# Side-chain substitutions in a minibinder for a Bacteroidota peptidase M15A domain

The target is a peptidase M15A C-terminal domain-containing protein from Bacteroidota. The site combines loops with parts of helices and strands, and the binder is a 64-residue helical miniprotein. All structures and binding outcomes here are computed, not measured.

Target sequence: MYRYGAILCFLCLTSFCFSQAKVEPSKEYLLHLDAAKSHGVTLIKDQKQLNRLISKGSLVKVKQRGYGYRVTDLTHSHPYLVPQANKIVADIAREFVRITGQNFFVVTSLTRTLEDQKRLRKVNSNASVNDSSHNFGAAFDISYVRFNHQLQHNKKLEKHLEDVLQSFVRAGKIFYVKENKIKCFHVIVRQ

Starting binder: MSEEKLKLFEKRYKILKKSYGNSKKFPPFEDFKKILKKSGVKKSEEEYIDMYDLFRQFFYSVPK

Modelled complex:
């Protein structure tokens, strides 16, 4: 797990960078997608299905202002996750505060429906047609350049955040990908 | 989430694309602000940061 987790993170970064250009899913992408699917939520197609999952308690609301984190104004995703993923957001943030003191990071993406992705494709031709780990309520993005209401390069806080994420990888709780173009960690919650 | 917010976001994205054409790199933050200010957008610095992060993610990161 420890060694496999580190190798997986490297391969996933490589695969994610190339997936748009070649449209070939890597083993690591498929592993992350399988982890996202493992929480008992099927592919979320549209708002009607999303609403049903919320009403059944299969997805729960992510707080806009949590201890150690904030959720930005979401346009193409919804502030809902499966219960275990919502807990993991809070646990990552708690550990982040424990290490760094009174700081918070910003969550910039949560659950997306296929309907959301279709709308994105109409506006941005680079949009992928493939299923996303965000489509299953078990993935979220954390900015590594937004801390404490600031957009700035804070290498110390970025490093501490990644150290926390690596500890959750070692514990078998998540996978993550560092997406350097958009300056975020893409986190996938494991069962 | 509101349809109005989504339509406004898409309108502003098209303005940015017109300014940056076929560039493969999203503009720097100061250029982003200049483009939107010229189009009539008036926001606080924090609001521009929120917008910038969101539009940059949209430009690159639609799950691929």
């Amino acid at each position: 797990m420890y060694r496999y987790g580190a190798i997986l993170c490297f391969l996933c970064l490589t695969s994610f960078c190339f997936s748009q250009a070649k449209v070939e899913p890597s083993k690591e992408y498929l592993l992350h997608l399988d982890a996202a699917k493992s929480h008992g939520v099927t592919l979320i197609k549209d708002q009607k299905q999303l609403n049903r999952l919320i009403s059944k308690g299969s997805l729960v609301k992510v707080k806009q202002r949590g201890y150690g984190y904030r959720v930005t104004d979401l346009t193409h995703s919804h502030p809902y996750l499966v219960p275990q993923a919502n807990k993991i957001v809070a646990d990552i943030a708690r550990e982040f505060v424990r290490i760094t003191g009174q700081n918070f990071f910003v969550v910039t993406s949560l659950t997306r429906t296929l309907e959301d992705q279709k709308r994105l494709r109409k506006v941005n031709s680079n949009a992928s047609v493939n299923d996303s780990s965000h489509n299953f309520g078990a993935a979220f993005d954390i900015s590594y350049v937004r801390f404490n209401h600031q957009l700035q390069h804070n290498k110390k806080l970025e490093k501490h955040l990644e150290d926390v994420l690596q500890s959750f990888v070692r514990a078998g709780k998540i996978f993550y990908v560092k997406e350097n173009k958009i300056k975020c960690f893409h986190v996938i919650v494991r069962q | 989430m509101s349809e109005e917010k989504l339509k406004l976001f898409e309108k502003r994205y098209k303005i940015l694309k017109k300014s940056y054409g076929n560039s493969k790199k999203f503009p720097p933050f100061e250029d982003f602000k200049k483009i939107l200010k010229k189009s009539g957008v008036k926001k606080s610095e924090e609001e521009y940061i929120d917008m910038y992060d969101l539009f940059r993610q949209f430009f690159y990161s639609v799950p691929k």

Each candidate is made from the reference, the best design so far, and compared with it. The first reference is the starting binder, which has no reliably modelled position on the target.

## Phenylalanine 58 to histidine, serine 61 to glutamine

Binder Phe58 lies in helix 3 and Ser61 in the tail after it, neither with assignable contacts. The pair has a neutral influence on predicted binding and is dropped. His58 rests against target Leu120, Val123 and Asn124, and Gln61 against Asn124 and Asn126, without evident gain.

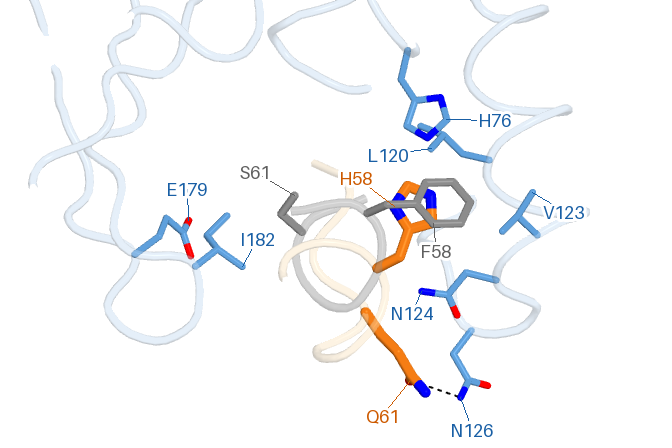
Phenylalanine 58 to histidine and serine 61 to glutamine near target Leu120, Val123 and Asn124, with old side chains gray, new ones orange and target residues blue. Here and below, any dashes link polar atoms that lie close in one sampled model; the discussion ignores those that don't recur across predictions.

## Proline 63 to leucine

Pro63, in the binder's tail, has no known partner. This variant is predicted to bind about the same and is set aside. Its placement remains uncertain.

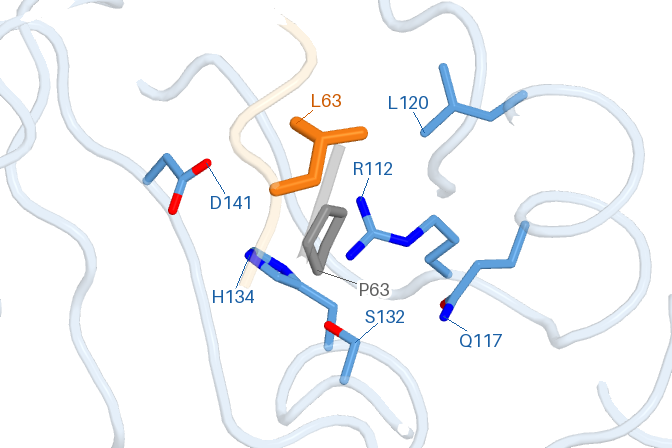
Proline 63 to leucine, with target Arg112, Leu120 and Ser132.

## Methionine 1 to glutamine, lysine 64 to tyrosine

Both binder termini change, neither having defined contacts. With these substitutions, predicted binding stays flat, so the reference stands. Gln1 finds no lasting partner, while Tyr64 lies against target Tyr29, Val177 and His186.

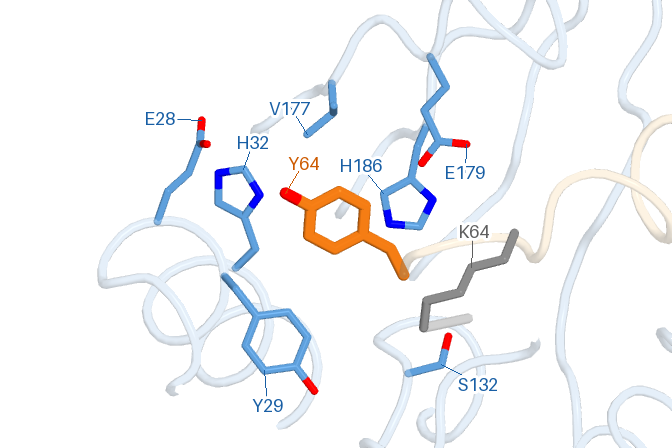
Lysine 64 to tyrosine near target Tyr29, Val177 and His186, with the old binder overlaid on the new pose.

## Leucine 54 to glutamine

Binder Leu54 sits in helix 3, without established contacts. The computed verdict is beneficial, and this becomes the reference. Gln54 packs against target Leu74, Thr75 and His76, hydrogen bonding to Thr75 and to the backbones of Thr75 and Thr108. Its amide probably fixes the helix in place through bonds that leucine's side chain cannot make.

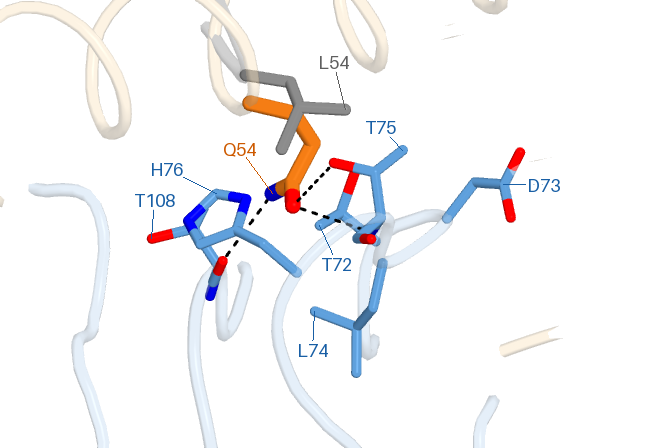
Leucine 54 to glutamine, with target Leu74, Thr75, His76 and Thr108.

## Phenylalanine 58 to leucine

Binder Phe58 now touches target Leu120 and Asn124, its backbone bonding to the latter. As a result of the substitution, predicted affinity rises, and Leu58 is kept.

Leucine retains that bond and packs against Leu120 and Val123, which may suit it better than a flat ring. Elsewhere, binder Glu10 gains a hydrogen bond to target His76, while binder Lys5 loses a salt bridge to target Asp73.

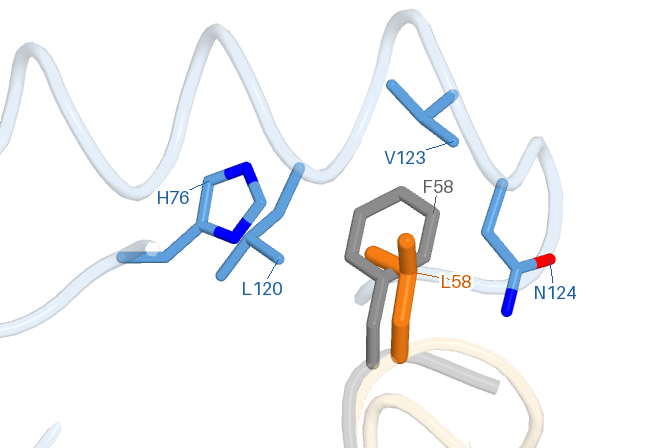
Phenylalanine 58 to leucine, with target Leu120, Val123 and Asn124.

## Glutamate 10 to tyrosine, glutamate 46 to asparagine

Binder Glu10, in helix 1, bonds to target His76, pairs with Arg119 and touches Val123. Glu46, in helix 3, bonds to target His149. The substitutions are neutral for modelled binding and are not kept. Tyr10 trades the salt bridge for packing on His76, and Asn46 only grazes the target, so gains and losses may cancel.

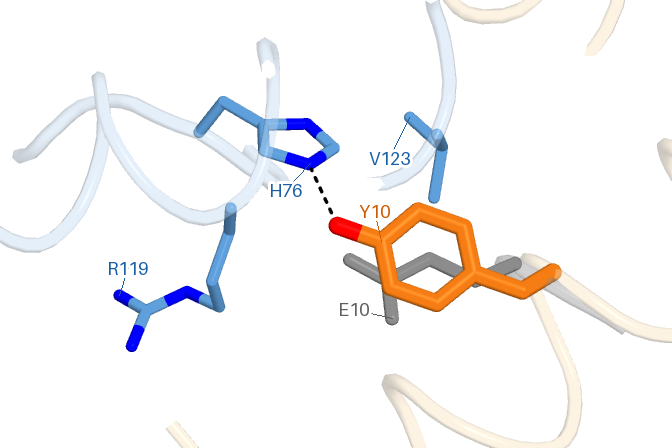
Glutamate 10 to tyrosine, with target His76, Arg119 and Val123.

## Tyrosine 52 to threonine, tyrosine 60 to leucine

In binder helix 3, Tyr52 covers target Leu151, and Tyr60 covers Lys181 and Ile182. This variant is predicted to bind far worse and is discarded. It has no dependable placement. Lost aromatic packing is a plausible cause, though the blame cannot be divided.

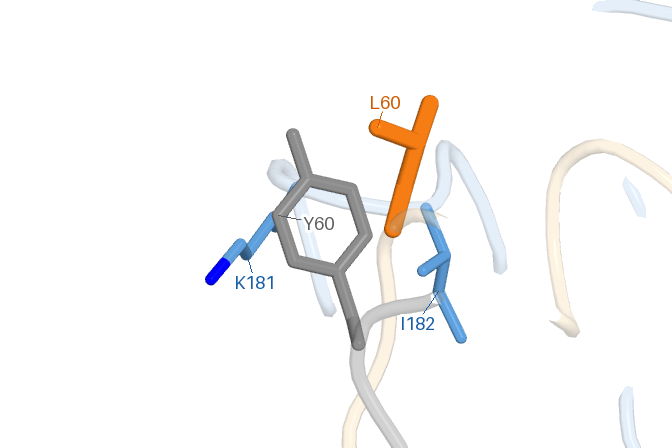
Tyrosine 60 to leucine, with target Lys181 and Ile182.

## Tyrosine 60 to aspartate

Here binder Tyr60, lying against target Lys181 and Ile182, changes alone. Predicted binding drops sharply, so tyrosine stays. Asp60 touches only Lys181, and binder Arg56 loses its bond to the backbone of target Ile182. This surface seems to prefer a broad ring to a short, complementary charge.

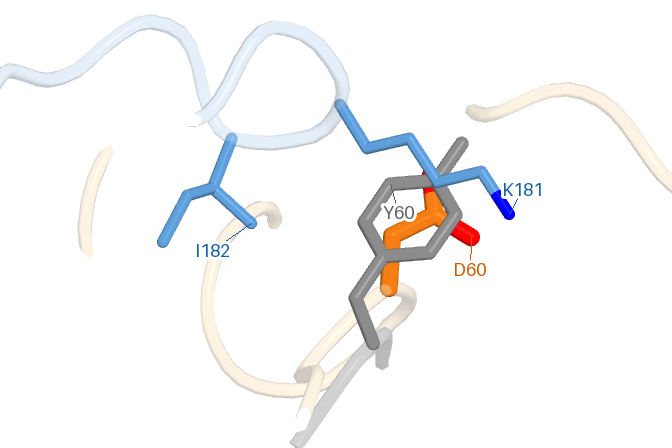
Tyrosine 60 to aspartate, with target Lys181 and Ile182.

## Tyrosine 13 to isoleucine, aspartate 53 to glutamate

Binder Tyr13, in helix 1, touches target Val123, and Asp53, in helix 3, forms a salt bridge with target Arg146. The computed verdict is strongly detrimental, and the pair is dropped. No reliable pose remains. Losing the ring or lengthening the acid could each be responsible.

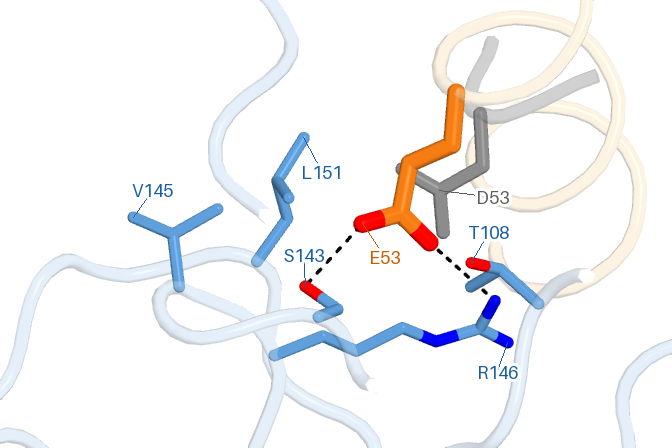
Aspartate 53 to glutamate, with target Thr108, Arg146 and Leu151.

## Isoleucine 49 to methionine, valine 62 to leucine

Binder Ile49, in helix 3, packs against target Arg146 and Leu151, while Val62 in the tail has no consistent partner. Predicted affinity rises greatly, giving a new reference.

Met49 additionally reaches target Gln150, Leu62 reaches Ile182, and binder Asp50 settles against target Thr72 and Asp73. Longer nonpolar side chains probably fill the interface better, though neither earns the credit alone.

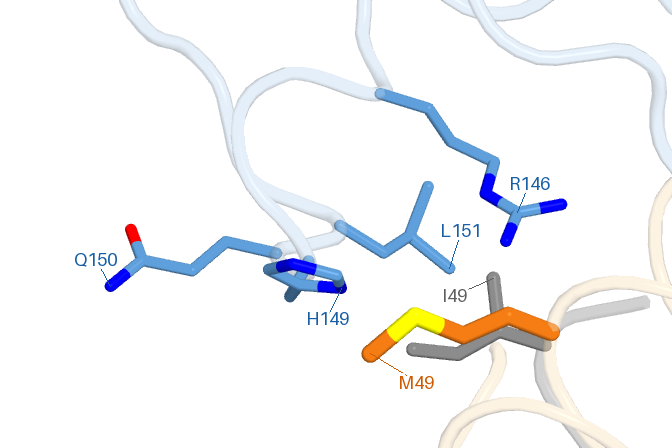
Isoleucine 49 to methionine, with target Arg146, Gln150 and Leu151.

## Lysine 5 to leucine

Binder Lys5, in helix 1, has no steady hold on the target at this point. The substitution strongly disfavors predicted binding and is discarded. The pose becomes uncertain, which the reference's contacts do not explain.

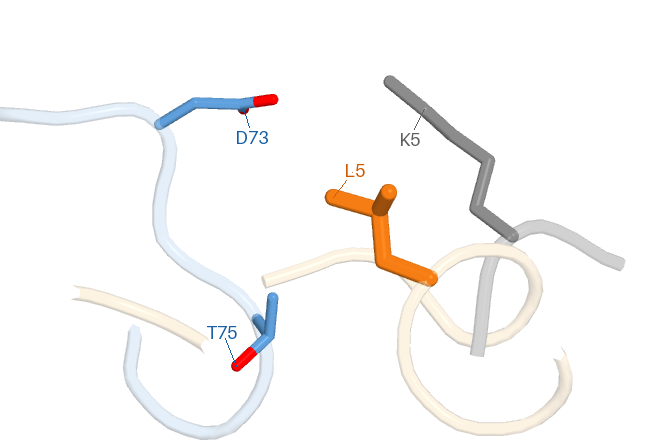
Lysine 5 to leucine near target Asp73 and Thr75, with the variant overlaid on the earlier pose.

## Glutamine 54 to phenylalanine

Binder Gln54 touches target Leu74 and hydrogen bonds to Thr75 and Thr108. This variant is predicted to bind worse, so glutamine stays. Phe54 packs against target Thr75, His76 and Leu120 without those bonds, and binder Gln57 loses its own bonds to Thr108. As with leucine, nonpolar bulk appears a poor replacement for the amide.

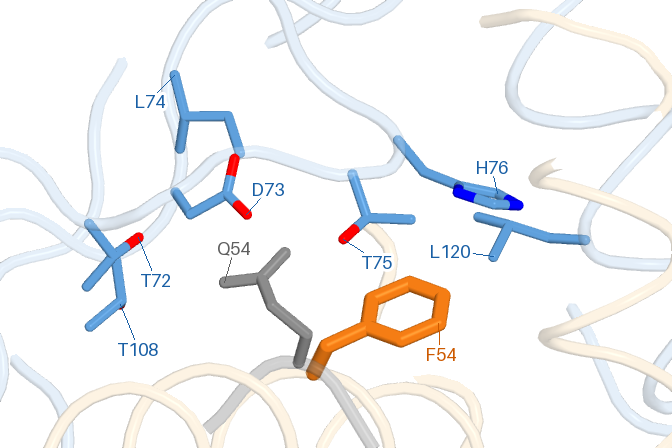
Glutamine 54 to phenylalanine, with target Thr75, His76, Thr108 and Leu120.

## Aspartate 50 to tyrosine

Binder Asp50, in helix 3, bonds to target Thr72 and the Asp73 backbone, and pairs with Arg146. With tyrosine, predicted binding falls steeply, and the reference is unchanged. The binder has no trustworthy placement, probably because a large neutral ring disrupts this polar network.

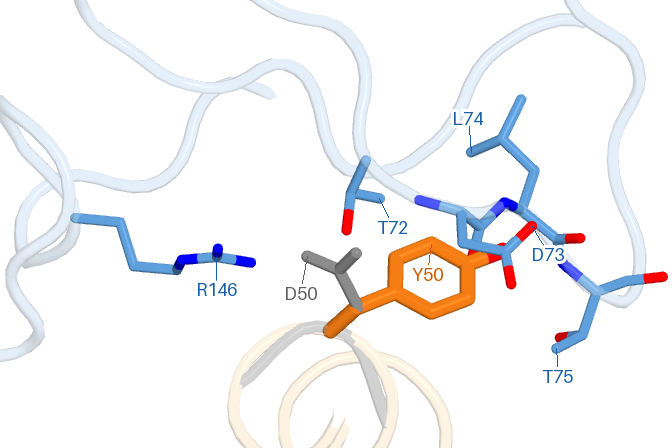
Aspartate 50 to tyrosine near target Thr72, Asp73 and Arg146, with the variant overlaid on the earlier pose.

## Phenylalanine 59 to arginine, leucine 62 to valine

Binder Phe59, in helix 3, bonds through its backbone to target Asn124, and Leu62 touches target Ile182. The computed verdict is strongly detrimental, and neither substitution is kept. No clear pose emerges. Earlier references held a pose with Val62, which casts suspicion on Arg59 without isolating it.

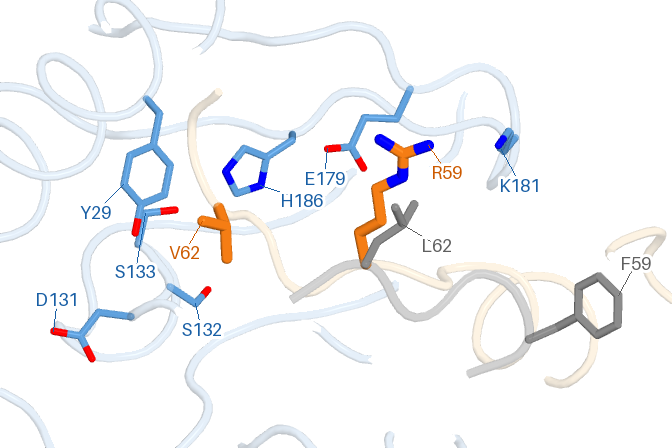
Phenylalanine 59 to arginine and leucine 62 to valine near target Ser132, Glu179 and Lys181, with the variant overlaid on the earlier pose.

## Arginine 56 to methionine, lysine 64 to arginine

Binder Arg56, in helix 3, touches target Ile182 and Lys183 and bonds to the Ile182 backbone. Lys64 pairs with target Asp141, touches Glu179 and His186, and bonds through its backbone to Ser132. Predicted affinity increases, and both substitutions enter the reference.

Met56 keeps only the Ile182 packing. Arg64 pairs with Glu179 instead, adding contact with Val177 and a bond from its backbone to Arg112. A better seated terminus could explain the gain, as could removing a positive charge beside target Lys183.

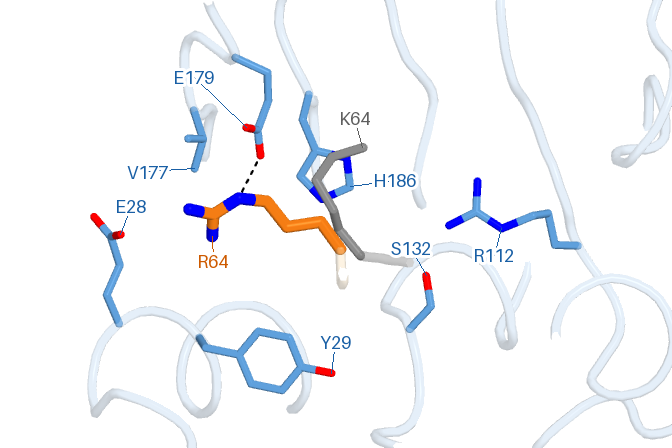
Lysine 64 to arginine, with target Arg112, Ser132, Val177, Glu179 and His186.

## Proline 63 to asparagine

Binder Pro63 only brushes target Tyr29, Ser128 and Ser132. The substitution has a neutral influence on predicted binding, so proline stays. Asn63 rests against Ser128. Leucine was also neutral, suggesting that this side chain contributes little.

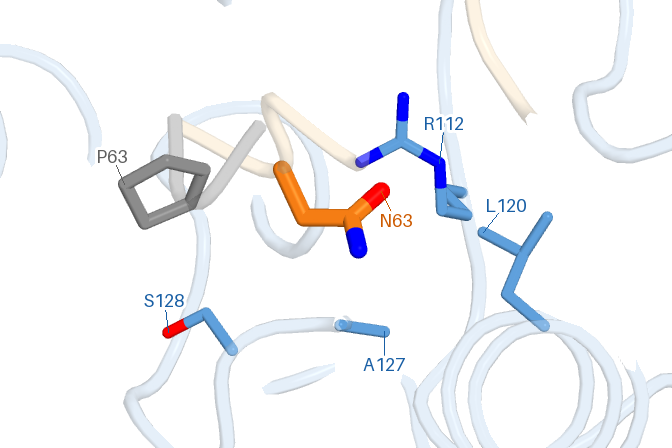
Proline 63 to asparagine, with target Ala127 and Ser128.

## What the target wants from a binder

The best design carries Met49, Gln54, Met56, Leu58, Leu62 and Arg64. It is predicted to bind far better than the start, with a confidently modelled interface.

Final binder: MSEEKLKLFEKRYKILKKSYGNSKKFPPFEDFKKILKKSGVKKSEEEYMDMYDQFMQLFYSLPR

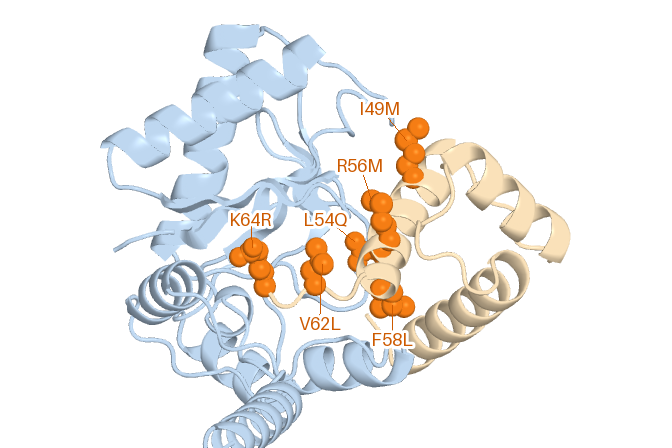
The final complex, with the target pale blue, the binder pale orange and side chains that differ from the start as orange spheres.

Binder helix 3 carries most of the interface. At its polar center, the predictions favor an amide at position 54 for target Thr75 and Thr108, supported by binder Gln57, and aspartate at 50 for target Thr72, Asp73 and Arg146.

Around that center, they favor packing: leucine at 58 against target Leu120 and Val123, and tyrosine at 60 against Lys181 and Ile182. Methionine at 49 with leucine at 62, and methionine at 56 with arginine at 64, are favored as pairs. Position 63 appears tolerant.

The predictions disfavor nonpolar side chains at 54, tyrosine at 50, aspartate at 60 and, for unclear reasons, leucine at 5. Binder Tyr13, Tyr52, Asp53 and Phe59 are best retained, although each was replaced only alongside another substitution.